The target is a bacterial Spx/MgsR family RNA polymerase-binding regulatory protein.

Target sequence: MAIKIYQYSKCDTCRKAIKFLDSQGIDYEQIPIVESPPSQAELKQMLGYIKGQGGSLKNLFNTSGVQYREMGIASLLKEGLDEDEAIKLLSKSGKLIKRPFLLAQKDGRVGFNASDWTELLVE

Starting nanobody, numbered sequentially along the chain: QLQLVESGGGLVQAGGSMRLSCAASGTILHRAVGWHRQAPGKQRELVAKIWFIVIDYDDSVKGRFTISRDNTKNTVYLQMNSLKVEDTAVYYCAAAKSWNKPPEYWGQGTQVTVSS

Co-folded model of the target and the binder:
């Protein structure tokens, strides 16, 4: 099936990502990330993509968000929050997840970058 | 040093209800907190656990017990409904750093006795 994008309507970066997809004529399913966060399976899938791109577990988190600060996630990560714990928590807390959260057929991205998304989705 | 104090135990008739409280001496906001129980001659077993909004229950208590917490009071609760004689045990509160970590702190326990 086509591309899924988990997004938040009040996020400027998400709006830019949607405009980009529309401008390229790409078919996608838009999902509100707070009300319907990615499943644990989708989060595990994205973590695999992130690691293949040189990233880490921290990249799944909305590190600039209020929940990230108030829940003390940075400290939990330093103290050894494992991947299964993180995925369990993220699947229940959509505000905690880095957005936009884009799943394509065999790859995905967190956060919007026009050059990166062009390379993934257009070229 | 975190201290945990259980309260609310006692004698209750089968089919009845009881609410246990676990008061912590400091913040438990980021901690996983669980209720464990130990019946005479048996090993201590996890009954329910809460970590942020993540909750899990032992199958034997699903639908009858509810774990909850009040972070402003640093207190975790166990609401026990439809009690059975088999629920008779000493109930302990325990706190761990996170969901998959072993408990670091234990309470002294509170006796729950369910009579037929």
């Amino acid at each position: 099936m086509a591309i899924k994008i988990y997004q938040y309507s009040k996020c400027d970066t998400c709006r830019k990502a949607i405009k980009f997809l529309d401008s390229q004529g790409i078919d996608y399913e838009q999902i509100p990330i707070v009300e319907s966060p990615p499943s644990q399976a989708e989060l595990k899938q994205m973590l695999g993509y992130i690691k293949g791109q040189g990233g880490s577990l921290k990249n799944l988190f909305n590190t600039s968000g209020v929940q990230y600060r108030e829940m003390g996630i940075a400290s939990l990560l330093k103290e050894g929050l494992d991947e299964d714990e993180a995925i369990k928590l993220l699947s229940k807390s959509g505000k905690l997840i880095k957005r936009p959260f884009l799943l394509a057929q065999k790859d995905g991205r967190v956060g919007f970058n026009a050059s990166d998304w062009t390379e993934l989705l257009v070229e | 040093q975190l201290q945990l104090v259980e309260s609310g135990g006692g004698l209750v008739q089968a089919g009845g209800s009881m609410r246990l409280s676990c008061a912590a001496s400091g913040t438990i906001l980021h901690r996983a907190v669980g209720w464990h129980r130990q019946a005479p001659g048996k090993q201590r077993e996890l009954v329910a656990k809460i970590w942020f909004i993540v909750i899990d229950y032992d199958d034997s208590v699903k639908g009858r017990f509810t774990i909850s917490r009040d972070n402003t009071k640093n207190t975790v609760y166990l609401q026990m409904n439809s009690l059975k004689v088999e629920d008779t045990a000493v109930y302990y509160c325990a706190a761990a750093k996170s969901w998959n970590k072993p408990p670091e702190y234990w309470g002294q326990g509170t006796q729950v006795t369910v009579s037929s």

All structures and outcomes are computed rather than measured, with each effect judged by scoring a predicted interface.

Problem 1. How does the starting nanobody respond to L29R in CDR1 with W51K and I53E in CDR2?

Solution. The combination is predicted to be severely damaging. Originally, binder L29 grazes target E70, W51 rests on target L81, E85 and L89, and I53 meets target K92. The candidate has no reliable placement. Charges probably suit this partly hydrophobic site poorly, though no single swap can be blamed.

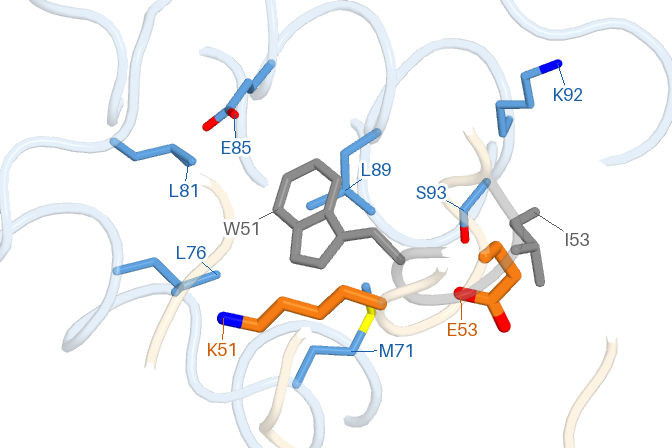
W51K and I53E near target L81, E85, L89 and K92, with old side chains gray, new ones orange and target residues blue. Only one of the repeated predictions is pictured each time, with dashes for its possible hydrogen bonds; a bond that most other predictions lack is treated as absent in the text.

Problem 2. What follows from L29F, V54W and S98T, one swap in each CDR?

Solution. This candidate is far inferior by the score. Binder F29 remains peripheral, and T98 keeps serine's hydrogen bond to target E85. Position 54 shifts from target K88 and L89 to K88 and K92, while binder K101 loses its salt bridge to E85. Added bulk may unsettle the fit despite new packing elsewhere.

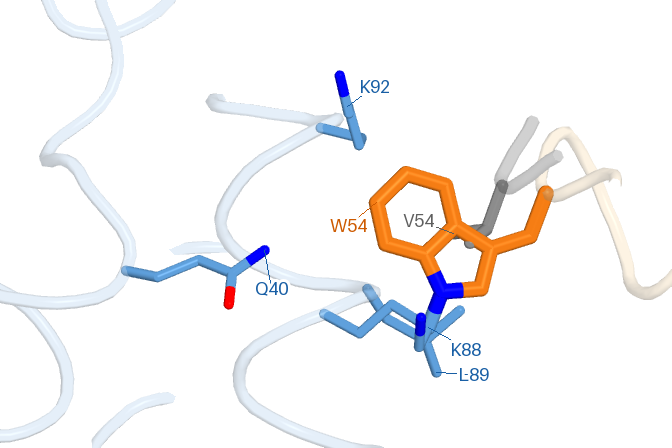
V54W beside target K88, L89 and K92.

Problem 3. What does F52R in CDR2 do alone?

Solution. It is expected to reduce affinity sharply. Binder F52 lies against target M71, L76 and L89, whereas the arginine candidate cannot be placed confidently. That hydrophobic cluster presumably offers nothing to compensate for burying a charge.

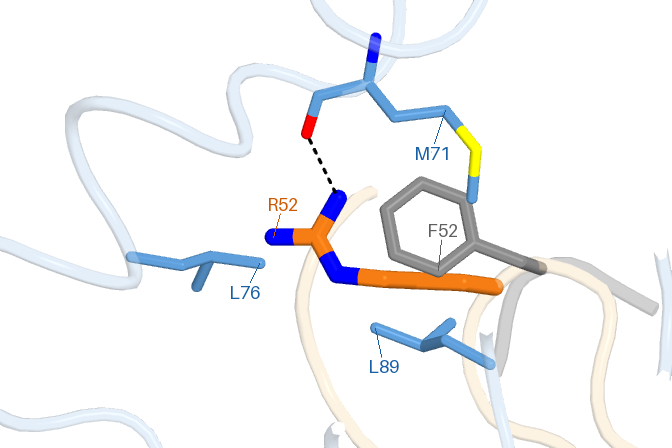
F52R with target M71, L76 and L89.

Problem 4. How do L29F, W51L and V54T fare together?

Solution. They are predicted to be highly damaging, so the start remains the working design. Binder L29 makes little contact, but W51 and V54 together cover target L81, E85, K88 and L89. Shrinking one and making the other polar may weaken that packing, although the new binding geometry is too uncertain to tell.

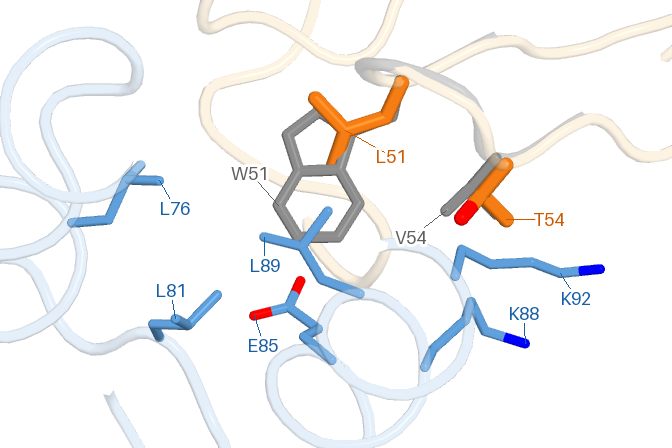
W51L and V54T, overlaid on the earlier pose, near target L81, E85, K88 and L89.

Problem 5. What is the effect of I53L in CDR2?

Solution. The swap is expected to enhance affinity and enters the working design. Both isomers lean on target K92, whose long hydrocarbon stem can accommodate a nonpolar neighbour. The unchanged contact does not explain the gain.

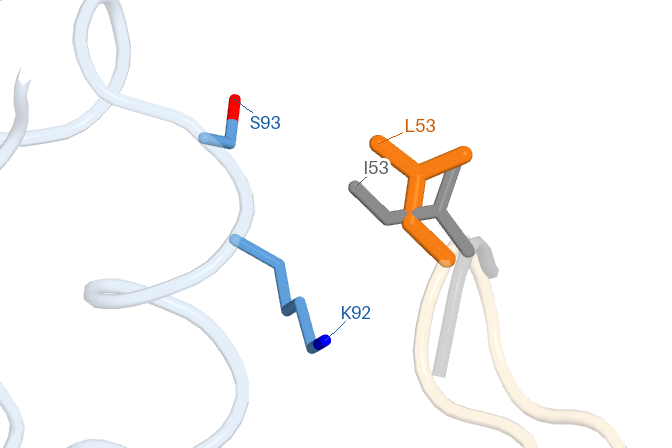
I53L beside target K92 and S93.

Problem 6. How does the working design take S98G in CDR3?

Solution. The candidate is inferior by the score. Glycine lacks the hydroxyl that bonds to target E85, and binder N100 also loses a hydrogen bond to target D82. Either loss, or a more flexible loop, could contribute.

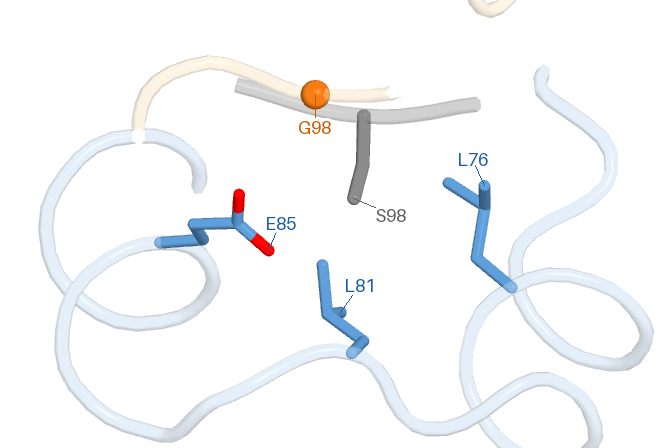
S98G with target L76, L81 and E85.

Problem 7. What happens with H30M in CDR1?

Solution. It is predicted to be advantageous and is kept alongside I53L. Here histidine only brushes target M71 and L76, while methionine settles against G72 and L76. Its flexible, nonpolar chain plausibly reaches this surface more easily.

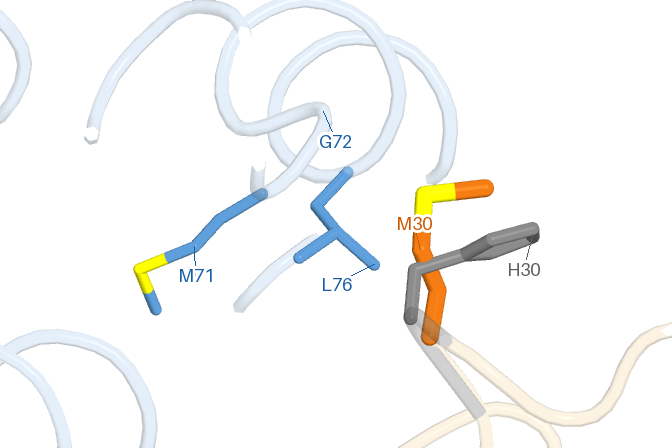
H30M near target M71, G72 and L76.

Problem 8. With binder M30 in place, what does S98G do?

Solution. Now it is predicted to be tolerated, with little change, and serine stays. The hydrogen bond to target E85 disappears again, but no other contact is lost. That bond's value apparently depends on the surrounding interface.

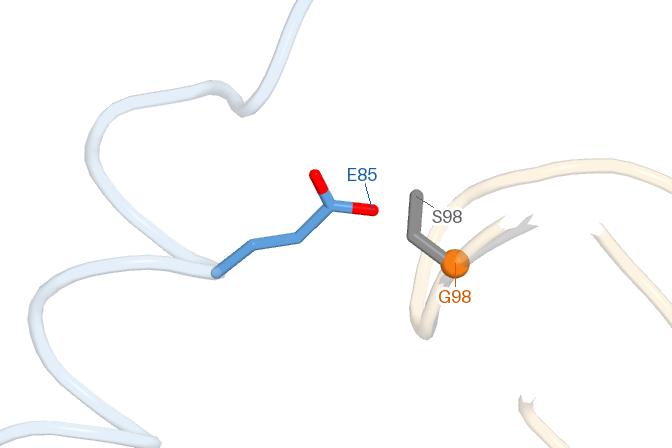
S98G next to target E85.

Problem 9. What comes of K101A in CDR3?

Solution. This swap is expected to reduce affinity. Lysine forms salt bridges with target D82 and E85, whereas alanine scarcely reaches E85. Binder M30 also slips off target L76. Removing positive charge beside an acidic patch is a likely contributor.

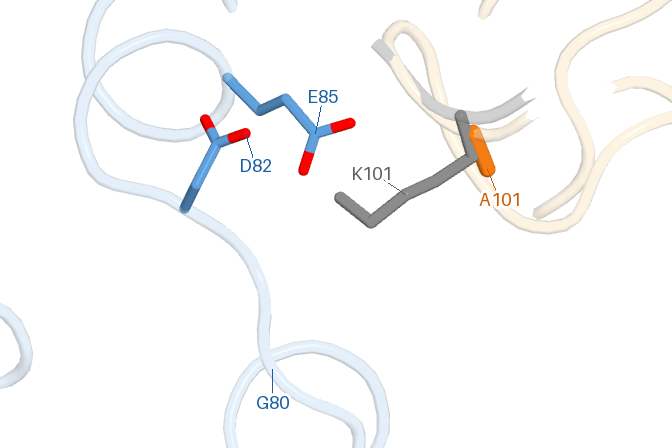
K101A near target G80, D82 and E85.

Problem 10. How does F52I compare with the working design?

Solution. It is inferior by the score. Isoleucine retains target M71 and L89 but loses L76. Binder L53 gains packing against target M71 and K92, while binder N100 loses its hydrogen bond to target D84. Since the side chain remains hydrophobic, its shape may be the difficulty.

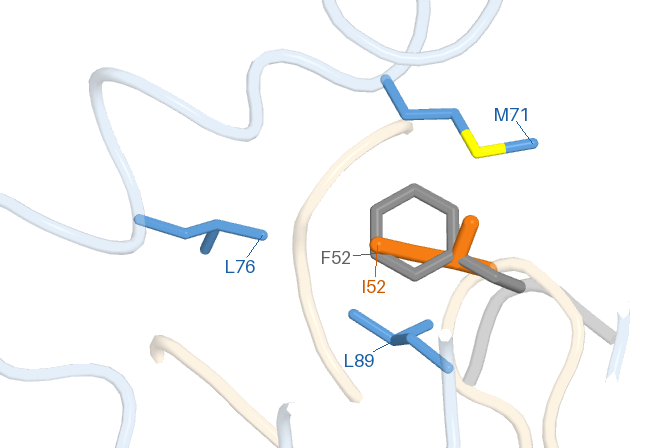
F52I among target M71, L76 and L89.

Problem 11. What results from N100F in CDR3?

Solution. The swap is predicted to be very damaging. Asparagine hydrogen-bonds to target D82 and D84. Phenylalanine keeps the backbone bond to target E85, but its ring simply lies against D84 and E85. It may shield these acids from water without supplying a polar partner.

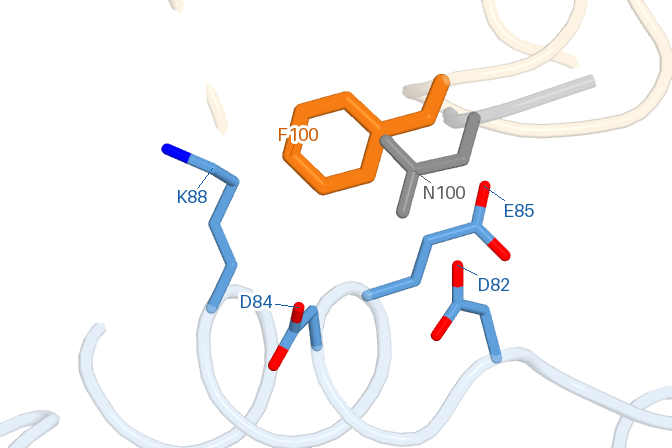
N100F beside target D82, D84, E85 and K88.

Problem 12. How do M30H, F52L and L53I perform together?

Solution. The candidate is superior by the score and becomes the working design. Binder H30 keeps methionine's packing and adds hydrogen bonds to the backbone of target M71 and G72. Binder L52 holds target M71 and L89, giving up L76. Where binder L53 had come to just skim target K92, I53 engages M71, L89 and K92, and binder V54 also reaches K92. Meanwhile, binder N100 loses its bonds to target D82 and D84, and binder K101 its bridge to E85.

Two swaps restore starting residues, leaving F52L as the only difference from the start. Leucine, smaller than phenylalanine and branched further out than isoleucine, may let its neighbours sit closer.

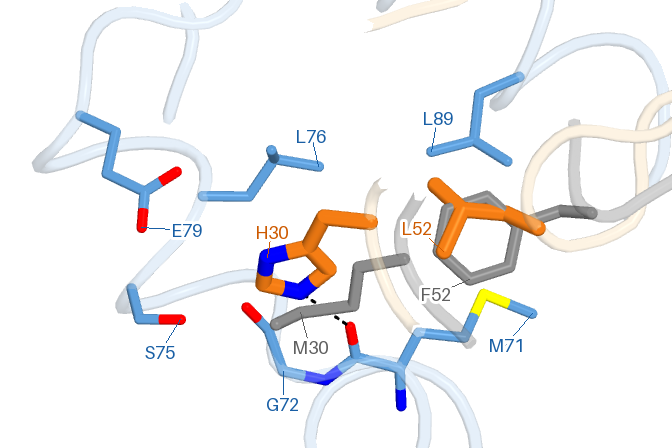
M30H and F52L with target M71, G72, L76 and L89.

Problem 13. Does R31Y in CDR1 alter the prediction?

Solution. It is predicted to be tolerated but brings no gain and is not kept. Neither arginine nor tyrosine touches the target consistently, which probably explains the indifference.

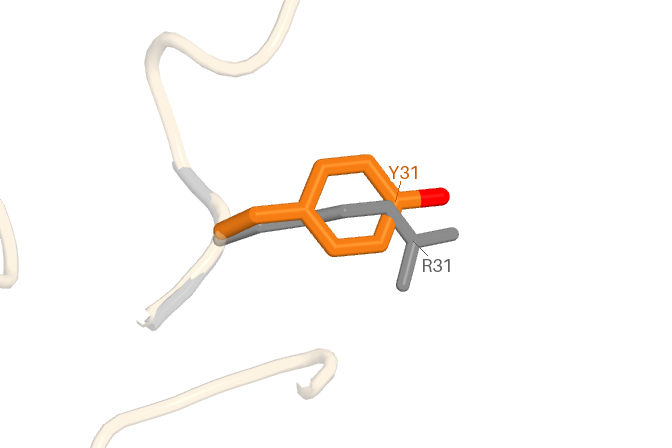
R31Y, with no target residue near enough to draw.

Problem 14. What is the outcome of N100K?

Solution. Predicted affinity is about unchanged, and asparagine stays. Lysine preserves the packing and backbone bond with target E85 and adds salt bridges to D82 and D84. Their benefit may be offset by the cost of dehydrating charges and immobilizing a long side chain.

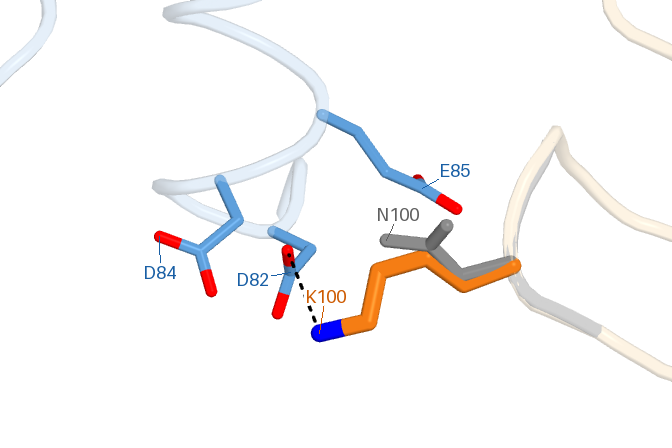
N100K near target D82, D84 and E85.

Problem 15. How does W99P in CDR3 fare?

Solution. It is level with the working design by the score and is not adopted. Proline still rests against target E85 but loses tryptophan's backbone bond to it and its contact with K88. Binder V54 leaves target K92. A new salt bridge from binder D56 to target K88 may compensate.

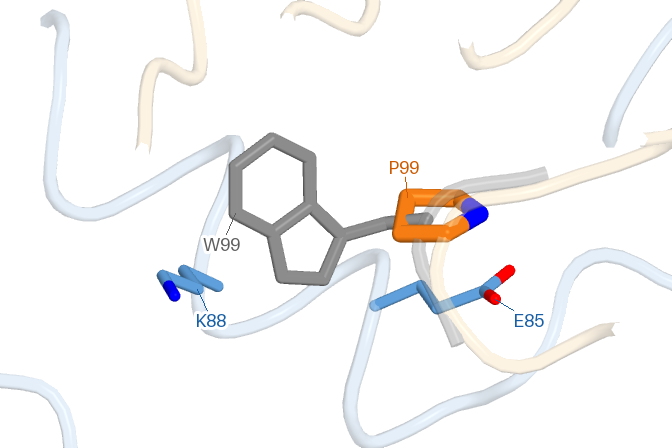
W99P beside target E85 and K88.

Problem 16. What does H30A do to the working design?

Solution. It is expected to reduce affinity. Alanine still touches target L76 but loses the G72 packing and both hydrogen bonds to the target backbone. Renewed links from binder N100 to target D82 and binder K101 to target E85 seem insufficient to replace them.

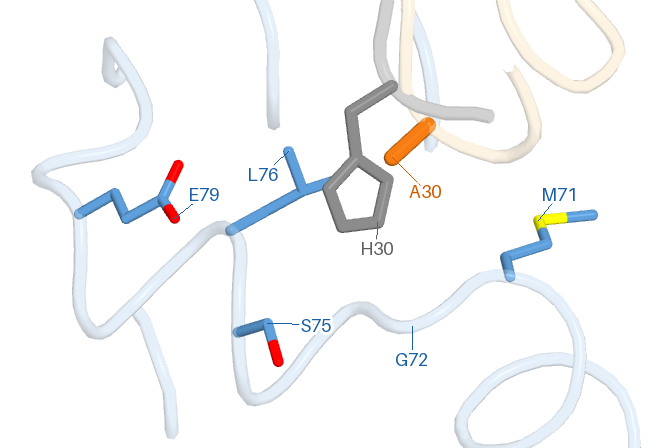
H30A with target M71, G72 and L76.

Problem 17. Where does L29I leave the design?

Solution. The swap is predicted to be neutral, and leucine remains. Both side chains merely graze target E70 and M71, so their branching probably matters little.

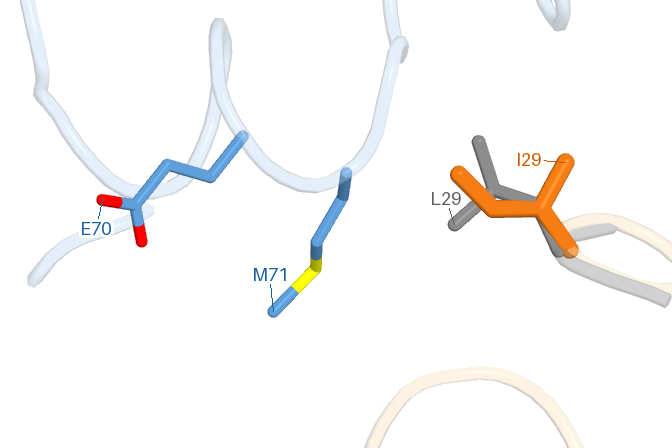
L29I near target E70 and M71.

Problem 18. What follows from S98D?

Solution. It is expected to reduce affinity greatly. Serine's hydrogen bond to target E85 gives way to two negative charges side by side. Binder N100 gains a bond to E85, but binder L52 loses target M71. Repulsion is the likely cause, since glycine also removes serine's bond and costs less in earlier designs.

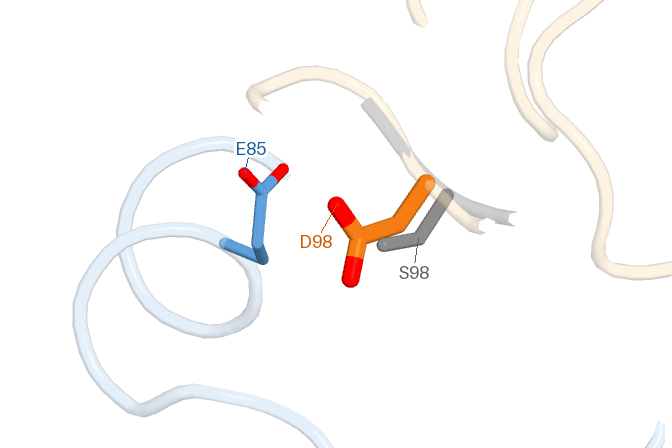
S98D next to target E85.

Problem 19. What is the joint effect of H30F, N100F and K101S?

Solution. The set is predicted to be damaging. Binder F30 spreads over target G72, S75 and L76 without histidine's hydrogen bonds. Binder F100 adds contact with target D84, and S101, like the lysine before it, hardly meets target E85. Lost polar bonding may outweigh added packing, but the swaps' effects cannot be separated.

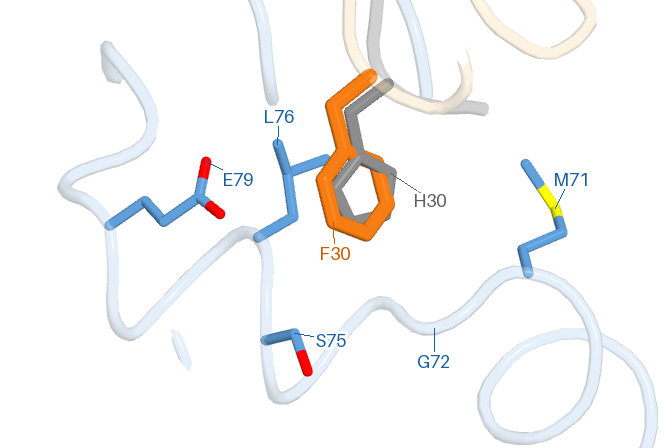
H30F among target M71, G72, S75 and L76.

The best design overall is candidate 12, far superior to the start by the score through the single net swap F52L: QLQLVESGGGLVQAGGSMRLSCAASGTILHRAVGWHRQAPGKQRELVAKIWLIVIDYDDSVKGRFTISRDNTKNTVYLQMNSLKVEDTAVYYCAAAKSWNKPPEYWGQGTQVTVSS

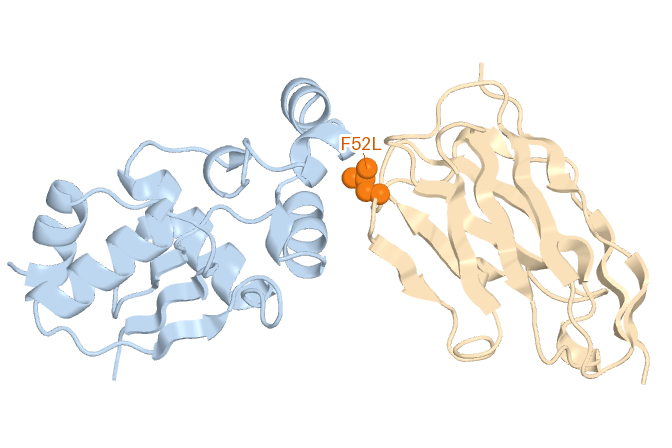
The final complex, with the target pale blue, the binder pale orange and the F52L side chain as orange spheres.

The predictions favor a hydrophobic CDR2 covering target M71, L81 and L89 and reaching K88 and K92. Binder W51, L52, I53 and V54 provide it, with leucine the preferred shape at 52. Alongside that leucine, position 30 favors histidine, which can both pack and bond to the target backbone.

Against the target's acidic D82, D84 and E85, the favored CDR3 has a small, uncharged hydrogen-bond donor at 98, asparagine or lysine at 100, and lysine at 101, though extra salt bridges need not improve predicted affinity. Binder positions 29, 31 and 99 show some latitude. The predictions argue against charges in the CDR2 patch, isoleucine at 52, an acid at 98, phenylalanine at 100, and trimming 30 or 101 to alanine.